# Mutating a minibinder against FMN reductase

The target is FMN reductase from Actinomycetes.

Target sequence: MEELPDLGDPEAFGAPESTDPFTPQARHLVVVSGGLGDPSSSRQLADRLAAAASDRLSAEGIVPEVHVVELRLLATDIAEAMVNPSRSEALQAALEEVSQADGIIAVSPTFKASYSGLFKSFWDLVEDDAVRDVPVLLGATGGTPRHSLMIDTAMRPLFSYLRTKVLSSGIFAASDDWGEVEGGQASTRTTPLQTRIAAAGADLASVVGRFPARPRRASGAPAPLEVIPFDQLLRGE

Starting binder sequence: SDDELREEFEAFIRRRLARRAEAGADPEDFEDGESIAADRLILATLEAGDLDAAAALALIIGDDDNDEYRPLLERVRER

Predicted complex (target, then binder):
């Protein structure tokens, strides 16, 4: 059998490619935080996960751009979108950021042993293929650790249905995991929350950094959400 | 009227929040805090004038263990 490539494209021969080490690559991380309170422990967990992933990407020469979708600020818009076919500009911008993410950090509070209804309602608005194969790091918060399996029993099935690449580990932060004493009060035998966050963030960064950036399009819709560097968010609050 | 129903809905939520405070609900407790925040979000939506969105939001996040939201939601639907 004779192989005669029909040349319209020299790259059809599978030549090895090199990455230009002098042009910084960007990766967009999208945080979706479902906390209803202000302050919210869900947002705090999400911020720490994003910081850990961003630090790891930066250490590898990749520019992290973090976009935060705080669902409580969209609560009315999400509710309206559930009963009408229109979407607000803010909700549309959030859905577009999610659809273009290189990685997603999705955190929900525990509500009735599951994710919150607002968290579910937002994800119901995301088209099935919009986030196919996107790496996702799951997190959840709760009053006690007894509901920690909600990540596997509720969240993972939802994101598997959306055909995302859900990381094998997820982070549950119970109220006692936050510790009110700086500097690491003597802990129990469990792995400290900060150590679990660092490991999970590194895992997300490893996957996000190894795969090509997803296409991003110029929007004819309202201007994109402003990107605020995660370190700046932490310092400003 | 829609304005009267919206104001009645607001008053209902304010009474719920007052009862929770008097019963010793702790905003720092995880479950109490999330339930209080849900009521506050619904109230803010009503105060913005959007009765239909507030009713939808109450169905999505409302803490309705005692069916307290149901009578108001049925009146919104039937108007």

Every structure and outcome here is a model's prediction, and none comes from a laboratory measurement.

## The contact faces of helices 2 and 3

Is F30M/A37M/L57M predicted to be a better binder than the starting design, a worse one, or equivalent?

Result: A much worse binder. In the starting design, F30 on binder helix 2 lies against target P109 and T141 to G143, while A37 meets target L36. L57, on helix 3, covers target A75 and A79. With three methionines, the model cannot place the binder reliably. Flexible chains may fit these surfaces poorly, even though they are hydrophobic.

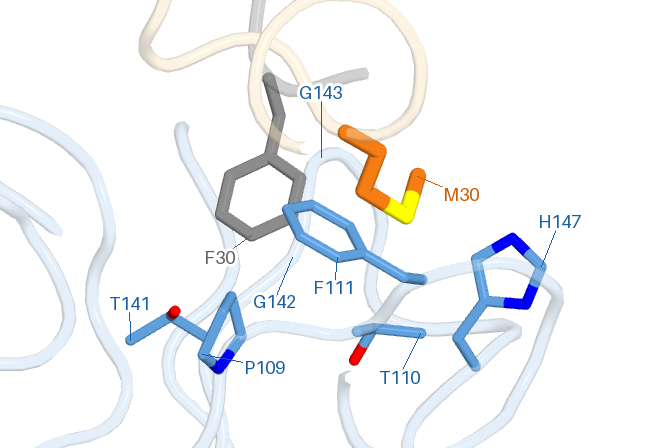
F30M near target P109 and T141 to G143, with the old side chain gray, the new one orange and target residues blue. Only one of the repeated predictions is pictured each time, with dashes for its possible hydrogen bonds; a bond that most other predictions lack is treated as absent in the text.

How does A53F/D63E stack up against the starting design on predicted binding?

Result: Far behind it. Binder A53, on helix 3, only grazes target T76, A79 and E80, and the loop residue D63 has no lasting contact. The variant has no dependable bound structure. A phenyl ring may need more room than the target helix leaves.

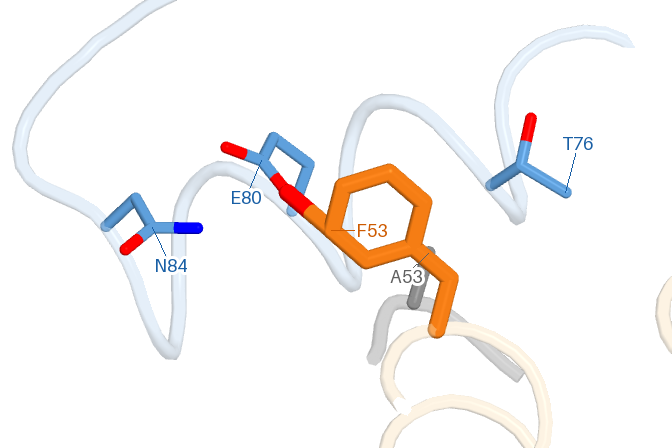
A53F beside target T76, E80 and N84.

Does F30M/A37V/L41T bring about stronger predicted binding?

Result: No, it weakens sharply. Binder A37 and L41 flank target L36 from successive turns of helix 2. Valine adds bulk at one, threonine shortens and polarizes the other, and the ring at 30 goes too. Any of these could account for the model finding no convincing complex.

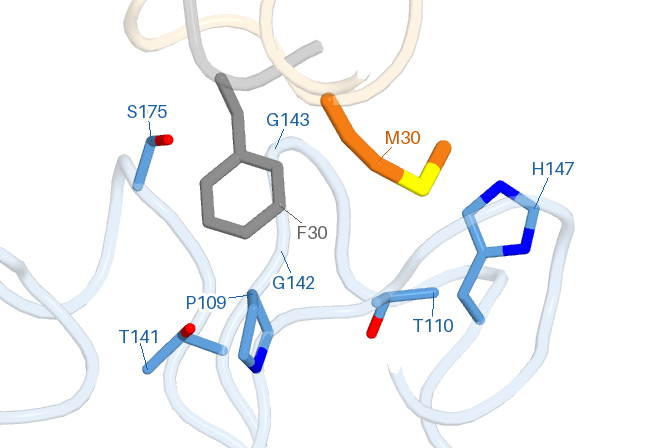
F30M with target P109, T110 and T141 to G143.

Should E34L/L41H/D50T be classed as affinity-enhancing, affinity-reducing or neutral in the model?

Result: Affinity-reducing, so the starting design stays. Binder E34 hydrogen-bonds to the backbone of target L36, which a leucine side chain cannot do, and histidine makes position 41 more polar. D50T removes a loop charge close to the like-charged target E80, but any relief appears insufficient, and the binder's position becomes uncertain.

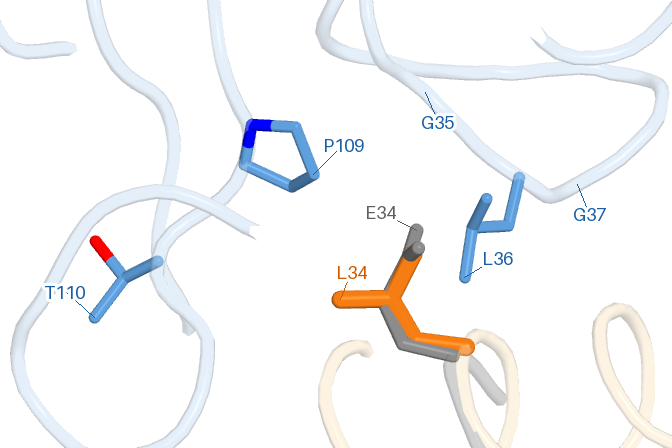
E34L, laid onto the earlier design's pose, near target L36, G37 and P109.

True or false: F30H/A56V is predicted to make the binder weaker.

Result: False, it becomes much stronger, and this candidate is now the working design. H30 keeps the phenylalanine's contacts with target P109 and T141 to G143. On helix 3, V56 retains target A79 and reaches M82, while binder I60 shifts from A79 to M82. A smaller, polar ring may suit the exposed backbone of a glycine-rich stretch, and valine may fill spare room, but their contributions cannot be separated.

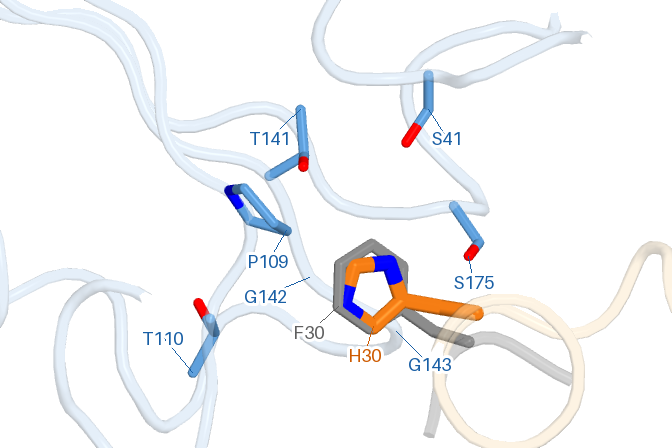
F30H among target S41, P109 and T141 to G143.

Is E34Y/T45N expected to help or harm binding?

Result: Harm it, and badly. Both mutations replace hydrogen-bonding residues on helix 2: E34 bonds to the backbone of target L36, and T45 to target T76. Tyrosine and asparagine can form such bonds too, but probably not with the same geometry. No trustworthy pose emerges.

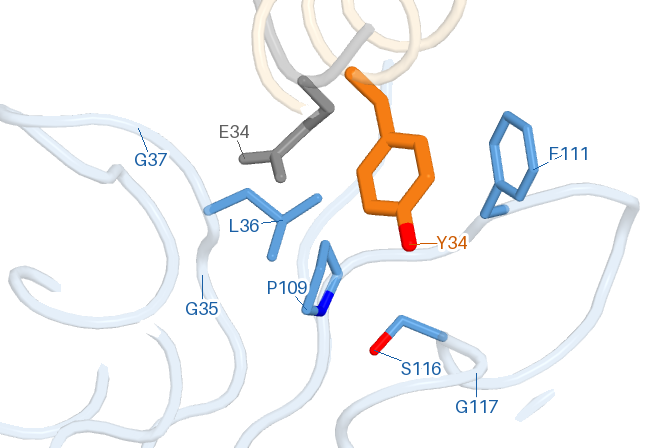
E34Y near target L36, P109 and F111.

## The connecting loop and the hydrophobic patch

Does E31D/D50K/I61F give a better, worse or equivalent predicted binder?

Result: A better binder, and it becomes the working design. In the loop between helices 2 and 3, K50 turns a like-charge encounter with target E80 into a salt bridge. F61, on helix 3, keeps target L36 and L118 but loses F111. On helix 2, the shorter D31 gives up a salt bridge to target R146 and only brushes G143, while neighboring H30 gains a hydrogen bond to target T141. The charge reversal is a plausible contributor, though it is not tested alone.

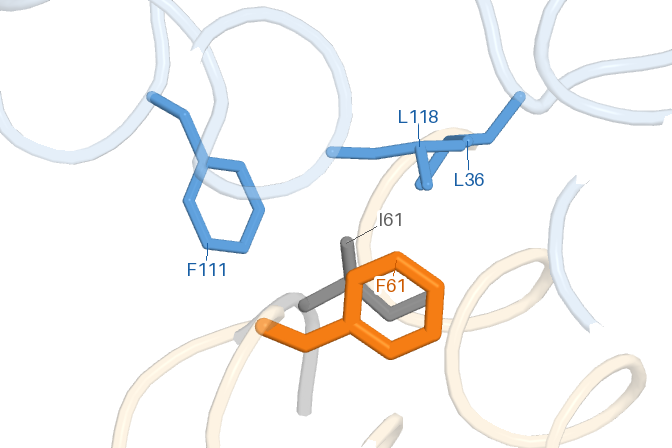
I61F with target L36, F111 and L118.

Where does E34Q/V56F/L57I stand against the working design on modelled binding?

Result: Far behind it. Q34 trades the backbone hydrogen bond with target L36 for one with T110. F56 extends to target V83, but I57 loses A75. Elsewhere on the binder, H30 lets go of target T141, and K50 loses its salt bridge to E80. These distant losses suggest that the binder sits differently, at a cost the new contacts do not repay.

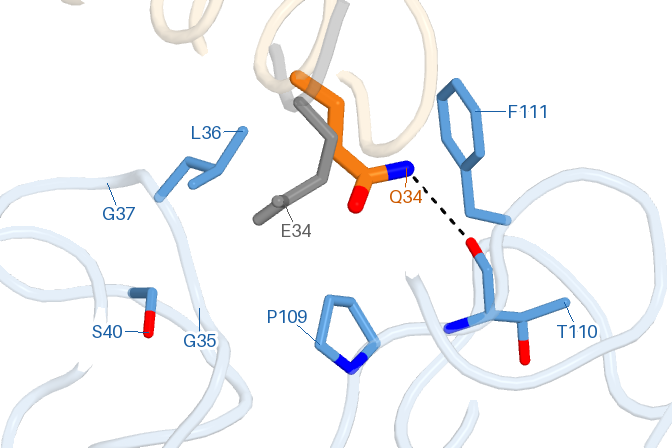
E34Q near target L36, P109 and T110.

Does L41E/L57Q/I60K strengthen binding in the prediction?

Result: No, binding falls steeply. In the working design, L41 rests on target A75, L57 on A75 and A79, and I60 on M82, G117 and L118. Charged and polar groups are costly to bury against such nonpolar partners, which may be why the model settles on no clear complex.

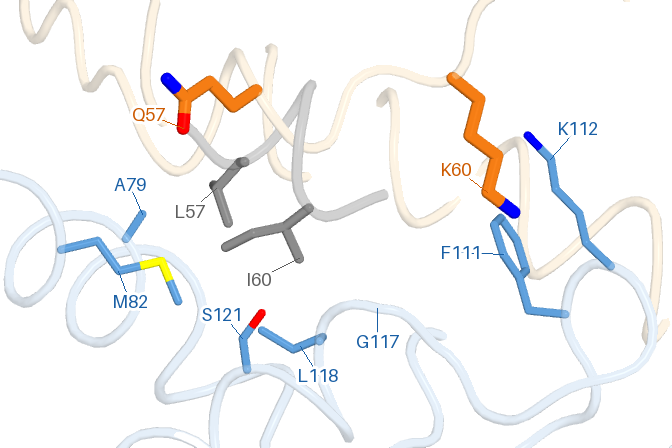
I60K and L57Q, laid onto the earlier design's pose, near target A79, M82, G117 and L118.

## The target loops and the adjoining helices

Is H30N/V56A/L57I predicted to be affinity-enhancing, affinity-reducing or neutral?

Result: Strongly affinity-reducing. Binder H30 both hydrogen-bonds to target T141 and spreads across P109, G142 and G143. Asparagine stays polar but offers less surface. Alanine at 56 removes the carbons that reach target M82, and isoleucine moves the branch at 57 toward the backbone. With no reliable structure, the effect of each is uncertain.

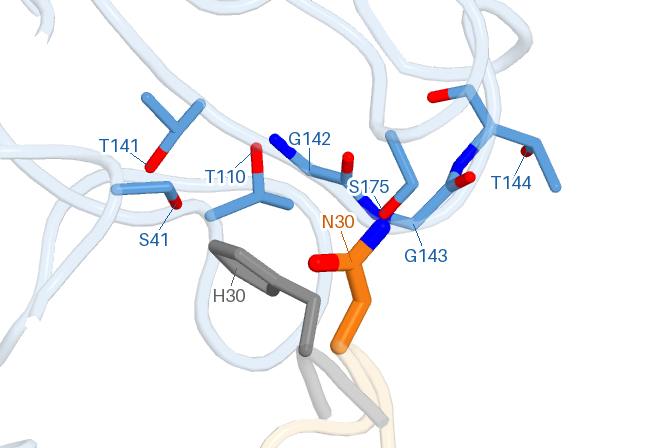
H30N, laid onto the earlier design's pose, near target T141 to G143.

True or false: H30M/E34S/F61L weakens the modelled binding.

Result: True, it becomes weaker. M30 touches only target G142 and makes no hydrogen bond to T141. The short S34 meets target F111 but loses P109 and L36, including the backbone bond. L61 keeps target L36 and loses L118. All three side chains span less of the target, which likely explains the decline.

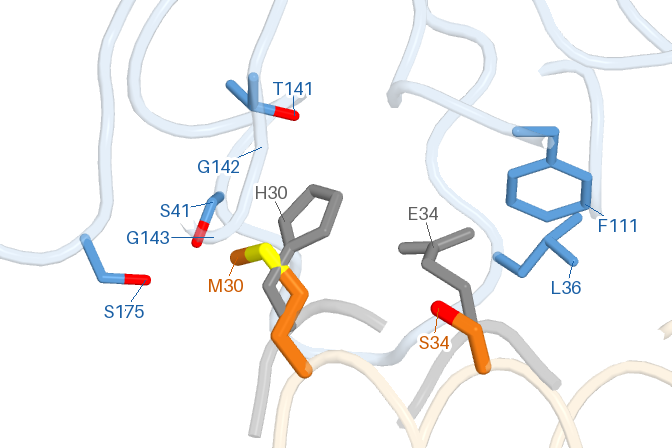
H30M and E34S near target L36, F111 and G142.

Is D31L/L57A/F61Y helpful or harmful to predicted binding?

Result: Very harmful, apparently, and the binder's placement is unresolved. D31 has almost no contact to lose. However, L57A removes most of the side chain covering target A75 and A79, and F61Y brings a hydroxyl toward target L36 and L118. Both could undermine the hydrophobic face of helix 3.

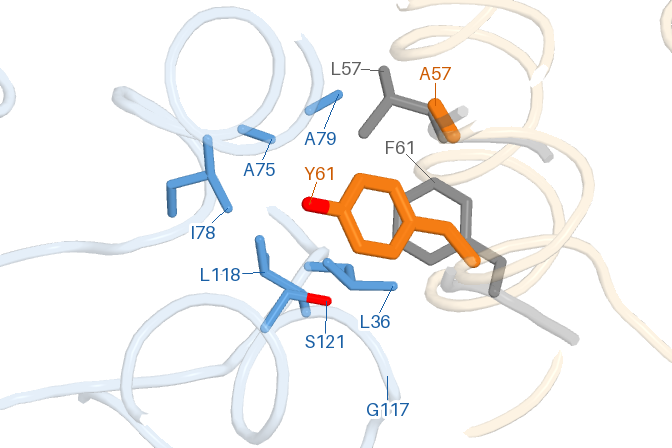
F61Y and L57A near target L36, A75, A79 and L118.

Does the model make L57V/I60N/F61H a better binder, a worse one, or equivalent?

Result: A far worse binder. V57 hardly reaches target A75 and A79. N60 keeps target G117 and gains a hydrogen bond to S121, but loses M82 and L118. H61 still touches target L36 and L118, now with a more polar ring. The new bond seems a poor exchange for hydrophobic coverage.

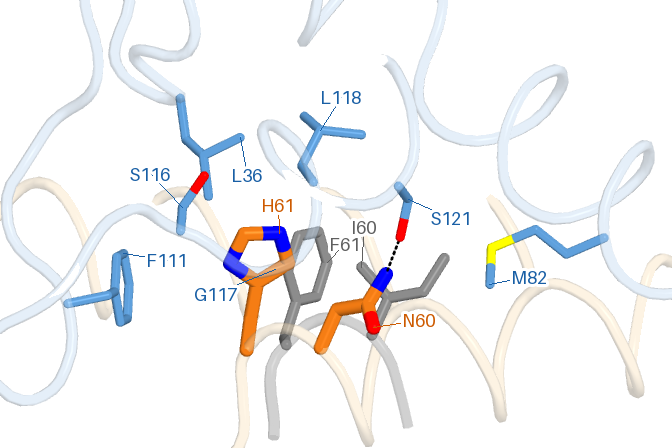
I60N and F61H among target L36, M82, G117, L118 and S121.

How does D31F/E34Q/A53L compare with the working design in expected binding?

Result: It trails by a wide margin, with no credible bound arrangement. D31F puts a large ring at the margin near target G143, and E34Q neutralizes the side chain bonded to the backbone of target L36. Binder A53 now sits against target A79 and E80, so leucine may crowd them.

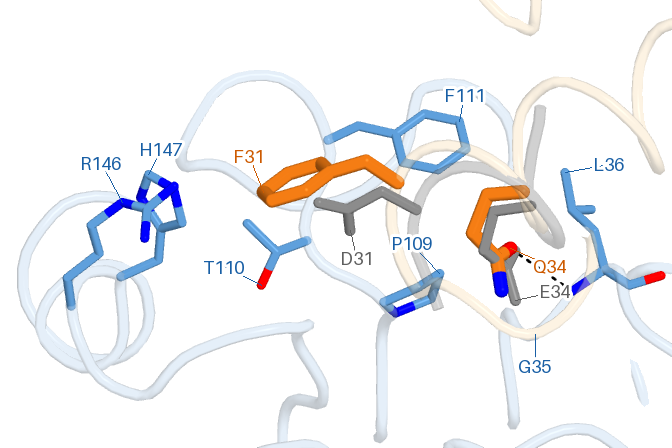
E34Q and D31F near target L36, P109 and R146.

Does A53F/V56A lead to stronger computed binding?

Result: No, it is much weaker, and the complex is poorly defined. This candidate moves bulk along helix 3, from the position facing target A79 and M82 to the one facing A79 and E80. A53F also fares badly in the earlier candidate that carries it, which hints that space at 53 is tight.

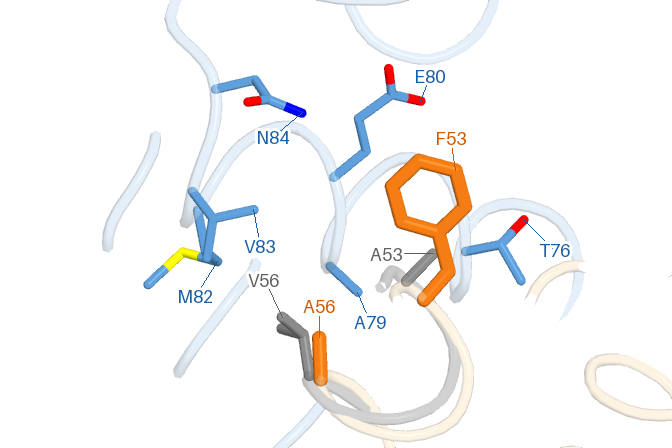
A53F and V56A along target T76, A79, E80 and M82.

Would the prediction class H30Q/L41I/K50G as affinity-enhancing, affinity-reducing or neutral?

Result: Heavily affinity-reducing. Q30 still hydrogen-bonds to target T141 and touches G142, but loses P109, G143 and the bond to T141's backbone. I41 only skims target L36, R72 and A75, and G50 cannot form the salt bridge with E80. Contact thins at three separate sites, and the losses may add up.

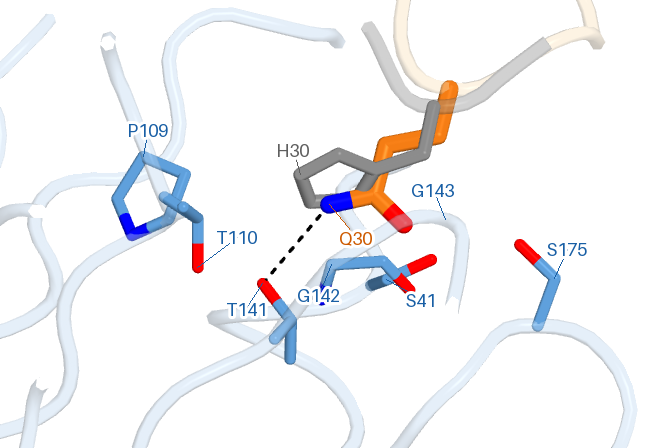
H30Q near target P109 and T141 to G143.

## In and around the interface

True or false: D39E/L59V/D63G makes the binder weaker in the model.

Result: False, it becomes stronger, and the working design takes on all three mutations. Neither position 39 on helix 2 nor 59 on helix 3 has a steady target contact before or after. In the loop, G63 drops the aspartate's faint contact with target K112. The contacts do not explain the gain, which might arise within the binder's own fold.

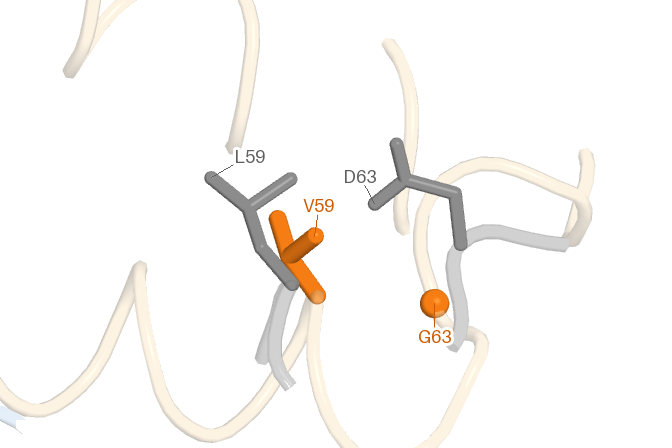
D63G and L59V, with no target residue close enough to be drawn.

Is A37Y/L57I/D65S predicted to be harmful or helpful?

Result: Severely harmful, apparently, and the model cannot position the binder with confidence. Tyrosine may be too large where binder A37 meets target L36, and L57I reshapes the contact with target A75 and A79. The loop residue D65, initially salt-bridged to target K112, has no steady contact in the working design, so it is a less obvious cause.

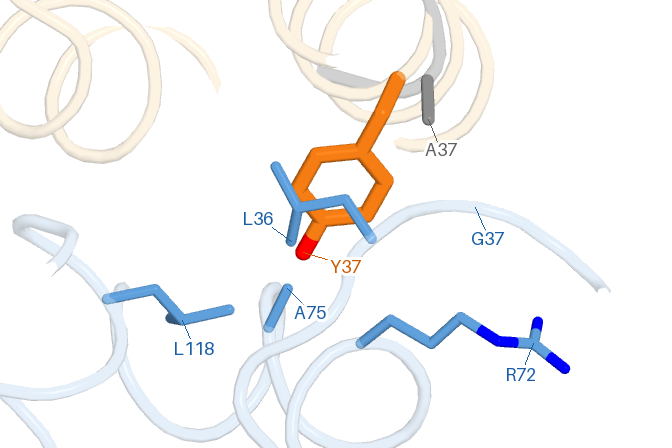
A37Y, laid onto the earlier design's pose, near target L36, R72 and A75.

## The whole interface

The best design carries F30H/E31D/D39E/D50K/A56V/L59V/I61F/D63G. It is predicted to bind far better than the starting design, with a confidently modelled interface.

Final binder sequence: SDDELREEFEAFIRRRLARRAEAGADPEDHDDGESIAAERLILATLEAGKLDAAAVLAVIFGGDDNDEYRPLLERVRER

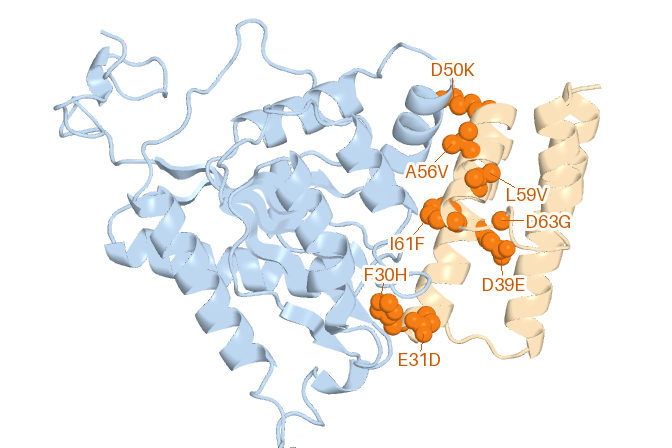
The final complex, with the target pale blue, the binder pale orange and the side chains that differ from the start as orange spheres.

Every candidate combines mutations, so the preferences at individual positions are inferences.

On binder helix 2, the predictions favor histidine at 30, covering target P109 and T141 to G143 while hydrogen-bonding to T141. They favor glutamate at 34 for the backbone of target L36, a small alanine at 37 against that same leucine, leucine at 41 against R72 and A75, and threonine at 45 bonded to T76. In the connecting loop, lysine at 50 complements target E80.

On helix 3, they favor a closely fitted hydrophobic face: V56 against target A79 and M82, L57 against A75 and A79, I60 against M82, G117 and L118, and F61 against L36, F111 and L118.

The changes to avoid are added bulk at binder 37 or 53, polar or charged side chains at 41, 57, 60 or 61, and replacement of E34 or L57. Every candidate that alters either of those two, even conservatively, is predicted to bind worse.